# A nanobody against a MerR-type protein from Bacillales

The surface this nanobody covers is mostly helical, with a stretch of hydrophobic side chains, several charged residues and a few adjoining loops. It belongs to an HTH merR-type domain-containing protein from Bacillales. Every structure and binding outcome described here comes from computation, and none has been measured.

Target sequence: MSNNKKYSIGEFSAKTGTSIRTLHYYDEIGLLKAEKQLSSGHRQYNDQDVLTLQKIVSFKFLGYSLEQIGKMMKESSFNSNLNDTLQKQKKAFEQKKEQIETTLNAINRTIELIADEGEVDSPVLMSLINSMQIEKDQRLWVEQHISKDVADQLFNKPKEELVALDKEFIQLSKEVKRLMGKSVQDPEVQELVDKHMKATFEFVGEEAIYAIQDLEDLEKERLENMFSSPYTKEEEEWLNQAMEYYMIQNGMYTPKVD

Starting nanobody: QVQLVETGGGLVQPGGSLRLSCAASGFTVSAFRMGWARQVPGKGLEWVSYIRRNGKIYYQSSVKGRFTISRDNAKSTVYLQMNSLKPEDTAVYYCARSFWSIWLRSGLGEFTYWGQGTQVTVSS

The two are predicted to dock like this:
């Protein structure tokens, strides 16, 4: 039962721990309106306003915007909808947590690579970061267009194996930069191609490589577009010529007949 | 040692038929995309037909309904049955084995092993 006590904005601020400026703002936007005292025009609050503010503070803690809180508090079926609202908010925060964890993991992998490998060429770092950023989308695409088994083989590797692959990619990229411009027949260039082929088979696996052979041309084009190459066009052309020579020497390719 | 040897080319009149054979050795034919390309005089190389590892078949629109590709895995041989031949089918026909390789994190490349070719001439 208690009393019908009224508070000035200063008294209400002190009682609730909410700043006067915040209370002005809540009054201005209609989220918690104050009554105006007839004689002075000063803002007045009552005990019911304490309860309303407590709801506002509680939903802010749960991550709702002020607009959402205002809408929620005006609904006539508030109690029956509260569970649904909280379930949606839980899902939203679970998604944000996943995004934060993904971003933090990418940052940590990059920091470790820089510490271990020293100076790394900027396009190579950007290629690695892009791969980490789109990894979930790449996994989903492979699951849908190839198979879950291939996706698991590609993306469920232990962290240590993924770090080793990133380091090998960095080292191969350094060798591309160092050897660029040499004859593609040079033994060092051919060793680079051989190492690249071996790393590709170890990482990708035979099953995945053969599954790619069966994709439609459009699906192969989509897969190719997922890669962010760290190489210039000149470097890519040189690498393709080096691979062509490698394939010829190993009986895997003949020159076209034009 | 990978090897592709084409046979069955020759001279034929318009409306005639030829069967090209590609004898493959040094690899398992069913593990690769196998096909036929042709080089028409004064033009570039173009794909005619291929059969994928999973058995799906492509035909160029100009030959669809007239040409039939097939594969005999036991004999390691790929065939191209060419019916209702036209003068514009005159070309050197090459058997080919295609393979898509992945550059680690960098992209895809297509690498094709070609046979020596067999001449097909369609004229009166």
């Amino acid at each position: 039962m208690s009393n019908n006590k009224k508070y000035s904005i200063g008294e209400f601020s002190a009682k609730t721990g909410t700043s006067i400026r915040t209370l002005h703002y809540y009054d201005e936007i209609g989220l918690l309106k104050a009554e105006k005292q007839l004689s002075s025009g000063h803002r007045q609050y009552n005990d019911q306003d304490v309860l309303t503010l407590q709801k506002i503070v509680s939903f802010k803690f749960l991550g709702y915007s002020l607009e959402q809180i205002g809408k929620m508090m005006k609904e006539s079926s508030f109690n029956s909808n509260l569970n649904d609202t909280l379930q949606k908010q839980k899902k939203a925060f679970e998604q944000k947590k996943e995004q934060i964890e993904t971003t933090l993991n990418a940052i940590n992998r990059t920091i470790e690579l820089i510490a271990d490998e020293g100076e790394v060429d900027s396009p190579v770092l950007m290629s690695l970061i892009n791969s980490m950023q789109i990894e979930k989308d790449q996994r989903l695409w492979v699951e849908q267009h190839i198979s879950k088994d291939v996706a698991d083989q590609l993306f469920n590797k232990p962290k240590e194996e993924l770090v080793a692959l990133d380091k090998e990619f960095i080292q191969l990229s350094k060798e591309v930069k160092r050897l660029m411009g040499k004859s593609v027949q040079d033994p060092e260039v051919q060793e680079l191609v051989d190492k690249h082929m071996k790393a590709t088979f170890e990482f990708v696996g035979e099953e995945a490589i053969y599954a790619i052979q069966d994709l439609e041309d459009l699906e192969k084009e989509r897969l190719e577009n997922m890669f962010s190459s760290p190489y210039t066009k000149e470097e890519e052309e040189w690498l393709n010529q080096a691979m062509e020579y490698y394939m010829i020497q190993n009986g895997m390719y003949t020159p076209k007949v034009d | 040692q990978v090897q592709l040897v084409e046979t069955g080319g020759g001279l034929v009149q318009p409306g005639g038929s030829l069967r090209l054979s590609c004898a493959a050795s040094g690899f398992t034919v069913s593990a690769f995309r196998m096909g036929w390309a042709r080089q028409v005089p004064g033009k570039g190389l173009e794909w005619v037909s291929y059969i994928r590892r999973n058995g799906k078949i492509y035909y160029q629109s100009s030959v669809k309904g007239r040409f039939t590709i097939s594969r005999d895995n036991a004999k390691s041989t790929v065939y191209l049955q060419m019916n209702s031949l036209k003068p514009e089918d005159t070309a050197v026909y090459y058997c080919a084995r295609s393979f898509w390789s992945i550059w680690l994190r960098s992209g895809l490349g297509e690498f094709t092993y070609w046979g020596q070719g067999t001449q097909v001439t369609v004229s009166s």

Residues are numbered sequentially along each chain, not by an antibody scheme. In the starting model, the binder's CDR2 loop meets the acidic target residues D214 and E216, while its CDR3 loop lays aromatic and aliphatic side chains across the helices. Each round mutates the current lead, meaning the best design so far, and is judged against it.

## CDR2 and the flanks of CDR3

Round 1 combines R53→M and R97→M, and predicted affinity goes down. In the lead, binder R53 forms a salt bridge with target D214 and a hydrogen bond to the backbone of target Y210, whereas binder R97 only grazes target G251 and M252. The variant cannot be placed reliably on the target. Methionine cannot make the salt bridge, which is a plausible cost, but either mutation could be responsible.

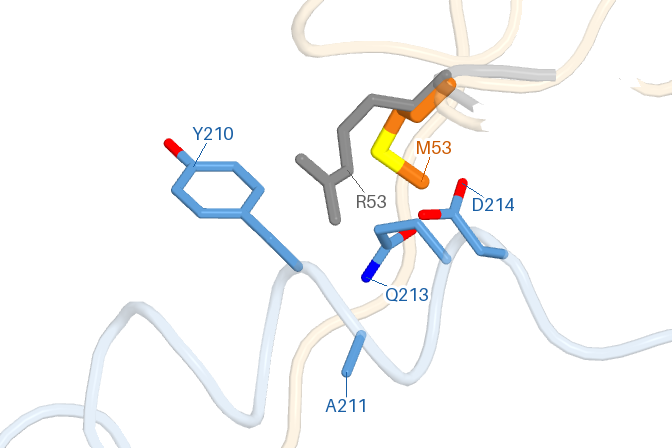
Binder R53→M laid onto the earlier design's pose, with the old side chain gray, the new one orange, and target Y210, A211, Q213 and D214 blue. Throughout, dashed lines are the polar contacts of just the one model drawn; the text counts only contacts that most of the models share.

Round 2 puts L108→K on the binder, and modelled binding falls relative to the current lead. Leucine rests against target K220 and E224, and the lysine variant has no dependable pose. Charged residues have nonpolar stems, so leucine may suit these neighbours better than their charges suggest. The starting design remains the lead.

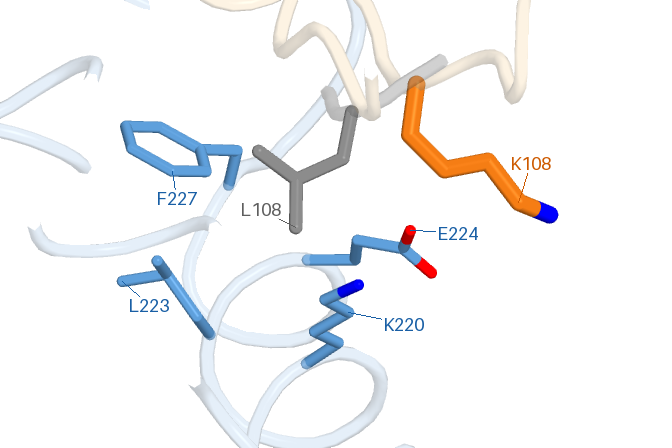
Binder L108→K beside target K220, L223, E224 and F227.

In round 3, G109→T yields a binder predicted to be tighter. Glycine makes no consistent contact, while threonine packs against target N240. Binder L108 also reaches target I212, although binder R53 loses its backbone hydrogen bond to target D214. Added packing, a less flexible loop or both could explain the gain. T109 is carried forward.

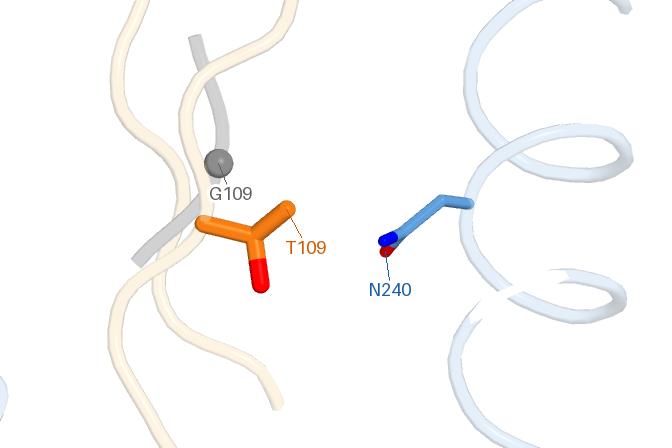
Binder G109→T beside target N240.

Round 4 tests F111→E, which the prediction places far below the current lead. Binder F111 lies against target N240 and M243, and with glutamate there the model finds no convincing arrangement. Replacing an aromatic ring with a carboxylate probably removes useful packing and puts a charge where water cannot easily reach it.

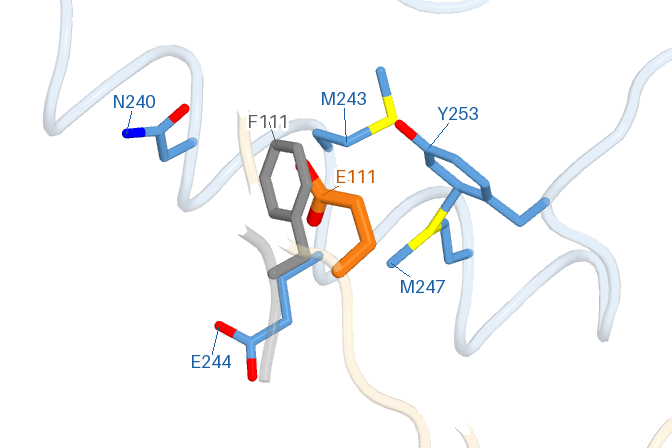
Binder F111→E with target N240, M243, E244, M247 and Y253.

In round 5, predicted affinity for the N54→D variant stays about the same. Both side chains pack against target D214, and the backbone hydrogen bond to it survives. Aspartate brings a like charge close to D214, while binder R52 gains a hydrogen bond to that residue's backbone. These effects may offset each other. The lead keeps N54.

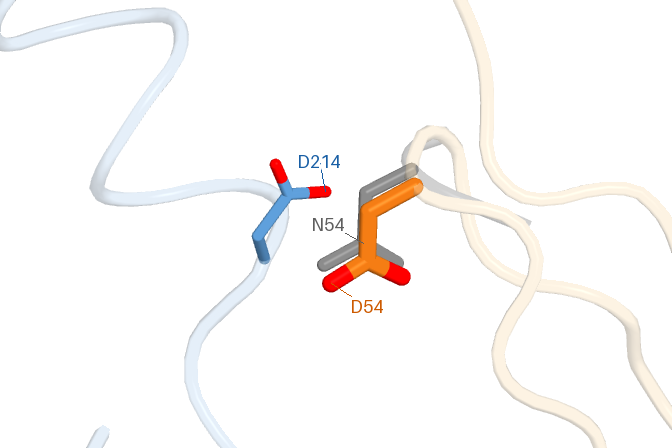
Binder N54→D beside target D214.

## Where CDR3 meets target K220 and M243

Round 6 pairs N54→G with L108→Y, and computed binding drops far below the lead's. Binder N54 contacts target D214, and binder L108 now sits among target I212, K220, L223 and E224. The variant gives no reliable pose. Glycine may loosen CDR2, or tyrosine may crowd the leucine's site, but this round cannot separate the two.

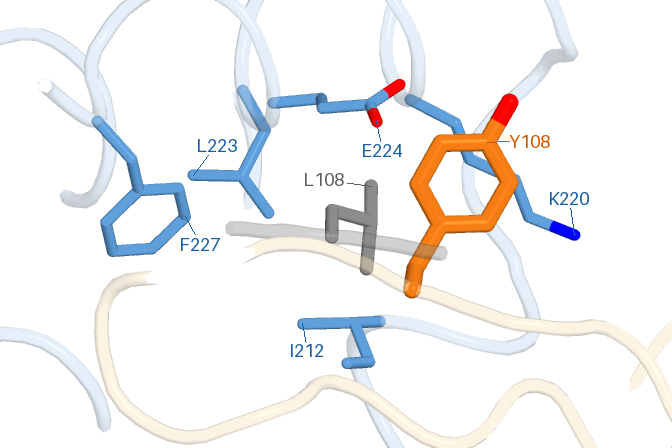
Binder L108→Y with target I212, K220, L223, E224 and F227.

In round 7, L108→R and F111→Y together yield a binder expected to be much looser. The mutations alter both the leucine's site and the ring that meets target N240 and M243, and the new contacts cannot be modelled with confidence. Both add polar groups to nonpolar side chains, so either could disturb the packing.

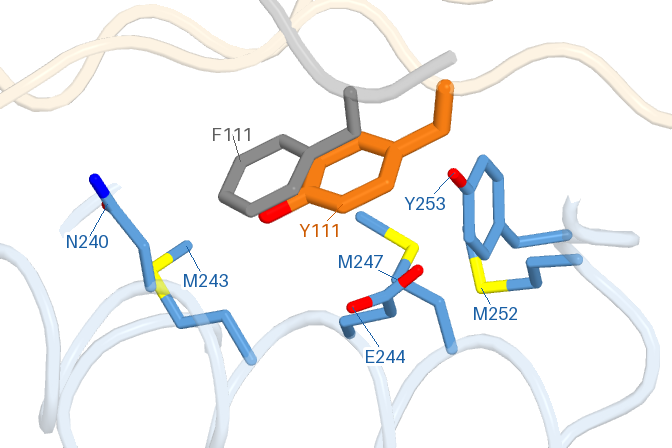
Binder F111→Y with target N240, M243, E244, M247, M252 and Y253.

Round 8 makes L108→W alone, and the prediction ranks it far below the current lead. Leucine's contacts with target I212, K220, L223 and E224 give way to an uncertain pose. Since tryptophan is also hydrophobic, size and shape probably matter here. All four replacements at this position are longer or bulkier than leucine, consistent with a site that prefers a compact aliphatic residue.

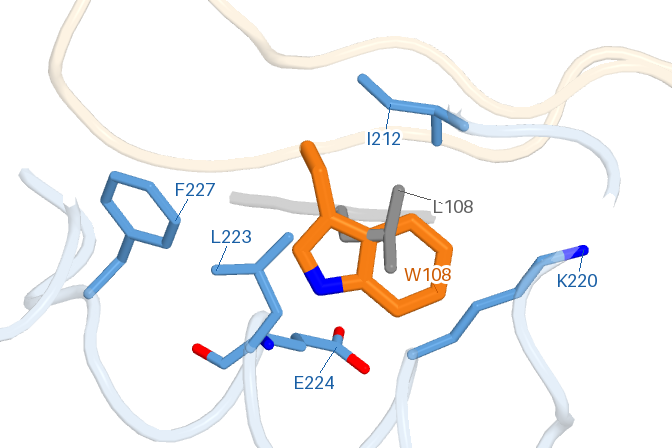
Binder L108→W with target I212, K220, L223, E224 and F227.

## CDR3 along the target's helices

In round 9, predicted affinity for the F99→L and I102→Y variant goes down sharply. In the lead, binder F99 touches target Q213 and M247. Binder I102 packs against target I212 and makes a backbone hydrogen bond to target T200. No trustworthy pose emerges for the variant. Leucine may fill too little space or tyrosine too much, but neither mutation is tested alone.

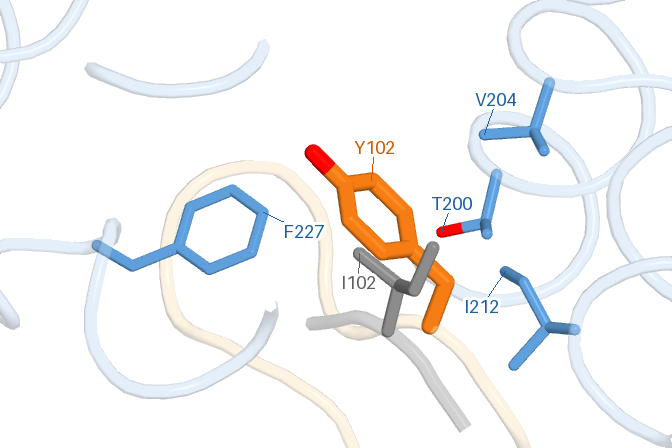
Binder I102→Y with target T200, V204, I212 and F227.

Round 10 puts W100→E on the binder, and expected binding is down against the lead. Tryptophan packs against target K220 and makes a backbone hydrogen bond to target Q213. Glutamate keeps both interactions, touches target I212 and adds a salt bridge with K220. Elsewhere, binder R52 gains a hydrogen bond, but binder F32 and F99 lose contact with target M252 and M247 respectively, and binder W103 loses its hydrogen bond to target N240. The new salt bridge apparently does not repay these losses.

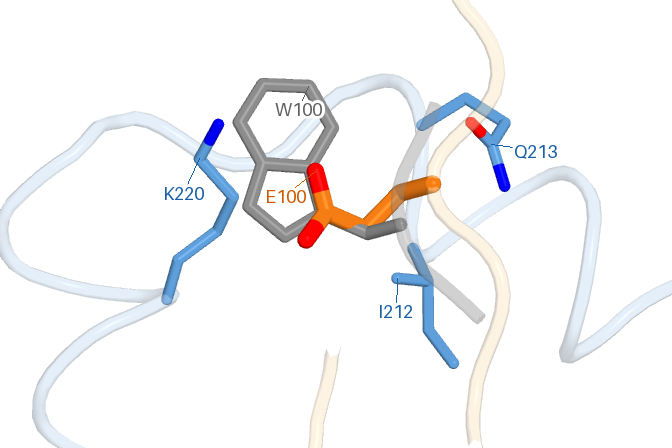
Binder W100→E with target I212, Q213 and K220.

In round 11, S101→I yields a binder predicted to be much tighter. Serine only brushes target M197 and M243, whereas isoleucine packs against both and against target M247. Its binder neighbour I102 also gains packing with target T200 and I209. Methionines are flexible and nonpolar, so a branched hydrocarbon probably fills a space among them that the small, polar serine leaves open. I101 joins T109 in the lead.

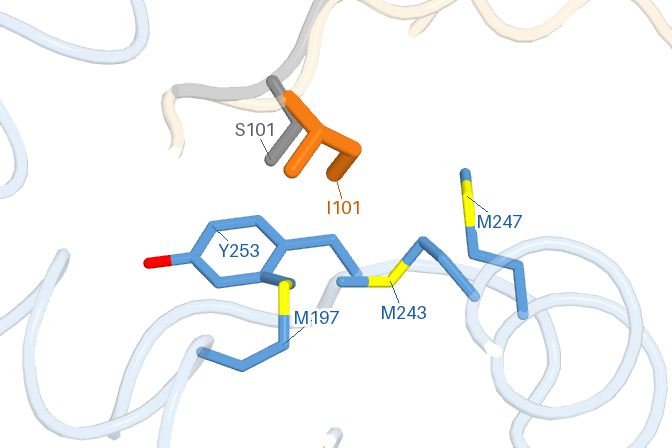
Binder S101→I with target M197, M243, M247 and Y253.

## Around the target's M252 loop

Round 12 tests R97→Y, which the computation places far below the current lead. Arginine lightly touches target M247, G251 and M252, and tyrosine skims only M252. Farther away, binder L108 loses target I212 and K220, and binder R52 loses target D214, although binder K56 and R105 gain polar contacts. The slight local contacts do not explain so large a fall. Arginine may help hold CDR3 in shape from its base.

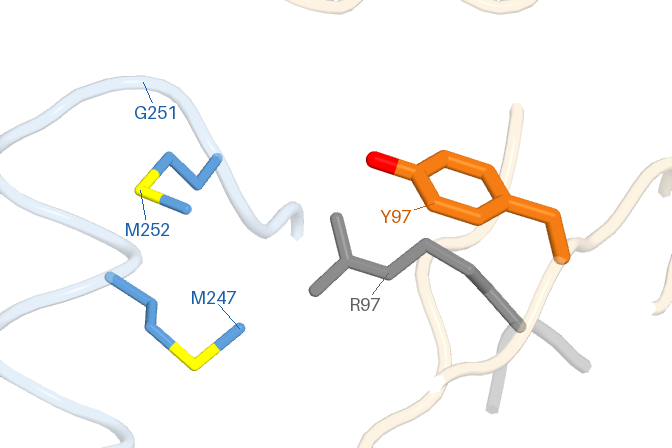
Binder R97→Y with target M247, G251 and M252.

Round 13 changes CDR1 with A31→I and R33→Q, and predicted affinity goes up. Alanine has no lasting contact, while isoleucine reaches target Y210 and M252. Binder R33 forms a salt bridge with target D217 but also lies near the like charge of target K220, and neutral glutamine merely grazes K220. Binder R52 now pairs with D217 and hydrogen-bonds to the backbone of target L215, while binder F27 meets target G251. New packing and relief of repulsion may both contribute, and both mutations are carried forward.

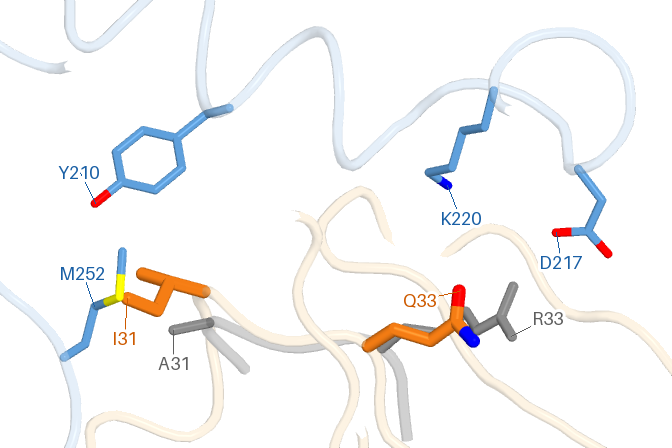
Binder A31→I and R33→Q with target Y210, D217, K220 and M252.

Round 14 puts F32→L on the binder, and modelled binding falls steeply from the lead's. Both side chains pack against target M252, so that contact alone does not explain the result. Binder F27 shifts from target G251 to M252, and binder V2 and Y50 lose hydrogen bonds to target I248 and D217 respectively, though binder W103 and S106 gain contacts. The phenylalanine ring may support the way CDR1 and its neighbours sit. The lead keeps F32.

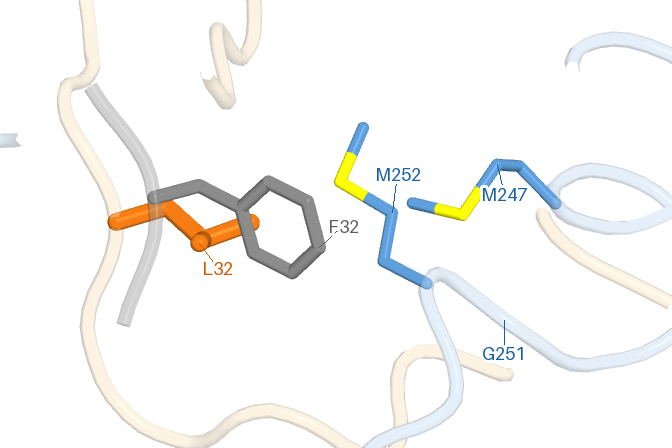
Binder F32→L with target M247, G251 and M252.

## The interface as a whole

The best design comes from round 13 and carries A31→I, R33→Q, S101→I and G109→T. It is predicted to bind far better than the start, and its interface is modelled with confidence.

Final nanobody: QVQLVETGGGLVQPGGSLRLSCAASGFTVSIFQMGWARQVPGKGLEWVSYIRRNGKIYYQSSVKGRFTISRDNAKSTVYLQMNSLKPEDTAVYYCARSFWIIWLRSGLTEFTYWGQGTQVTVSS

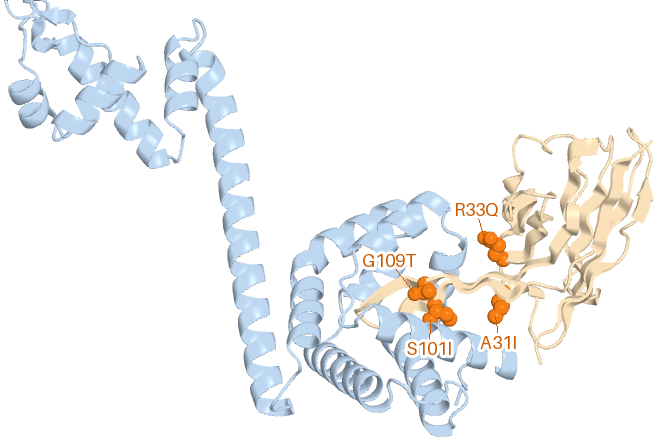
The whole final complex, with the target pale blue, the binder pale orange, and side chains that differ from the start as orange spheres.

The predictions favor a closely fitted, hydrophobic CDR3. On the binder, that means a branched aliphatic residue at 101 against target M197, M243 and M247, aromatic rings at 100 and 111, and leucine at 108. Binder F99, I102, W103 and L104 extend this packing, although none is tested alone. Threonine is favored over glycine at 109.

Around this core, the predictions favor binder I31 and Q33 as a pair, and keeping F32 and R97. In the final model, R97 hydrogen-bonds to the backbone of target G251. Binder R52, R53 and K56 supply positive charges for target D217, D214 and E216 respectively, while binder position 54 accepts asparagine or aspartate.

The predictions argue against acidic residues at binder positions 100 and 111, charged or oversized residues at 108, and assuming that a residue with little direct contact is free to change.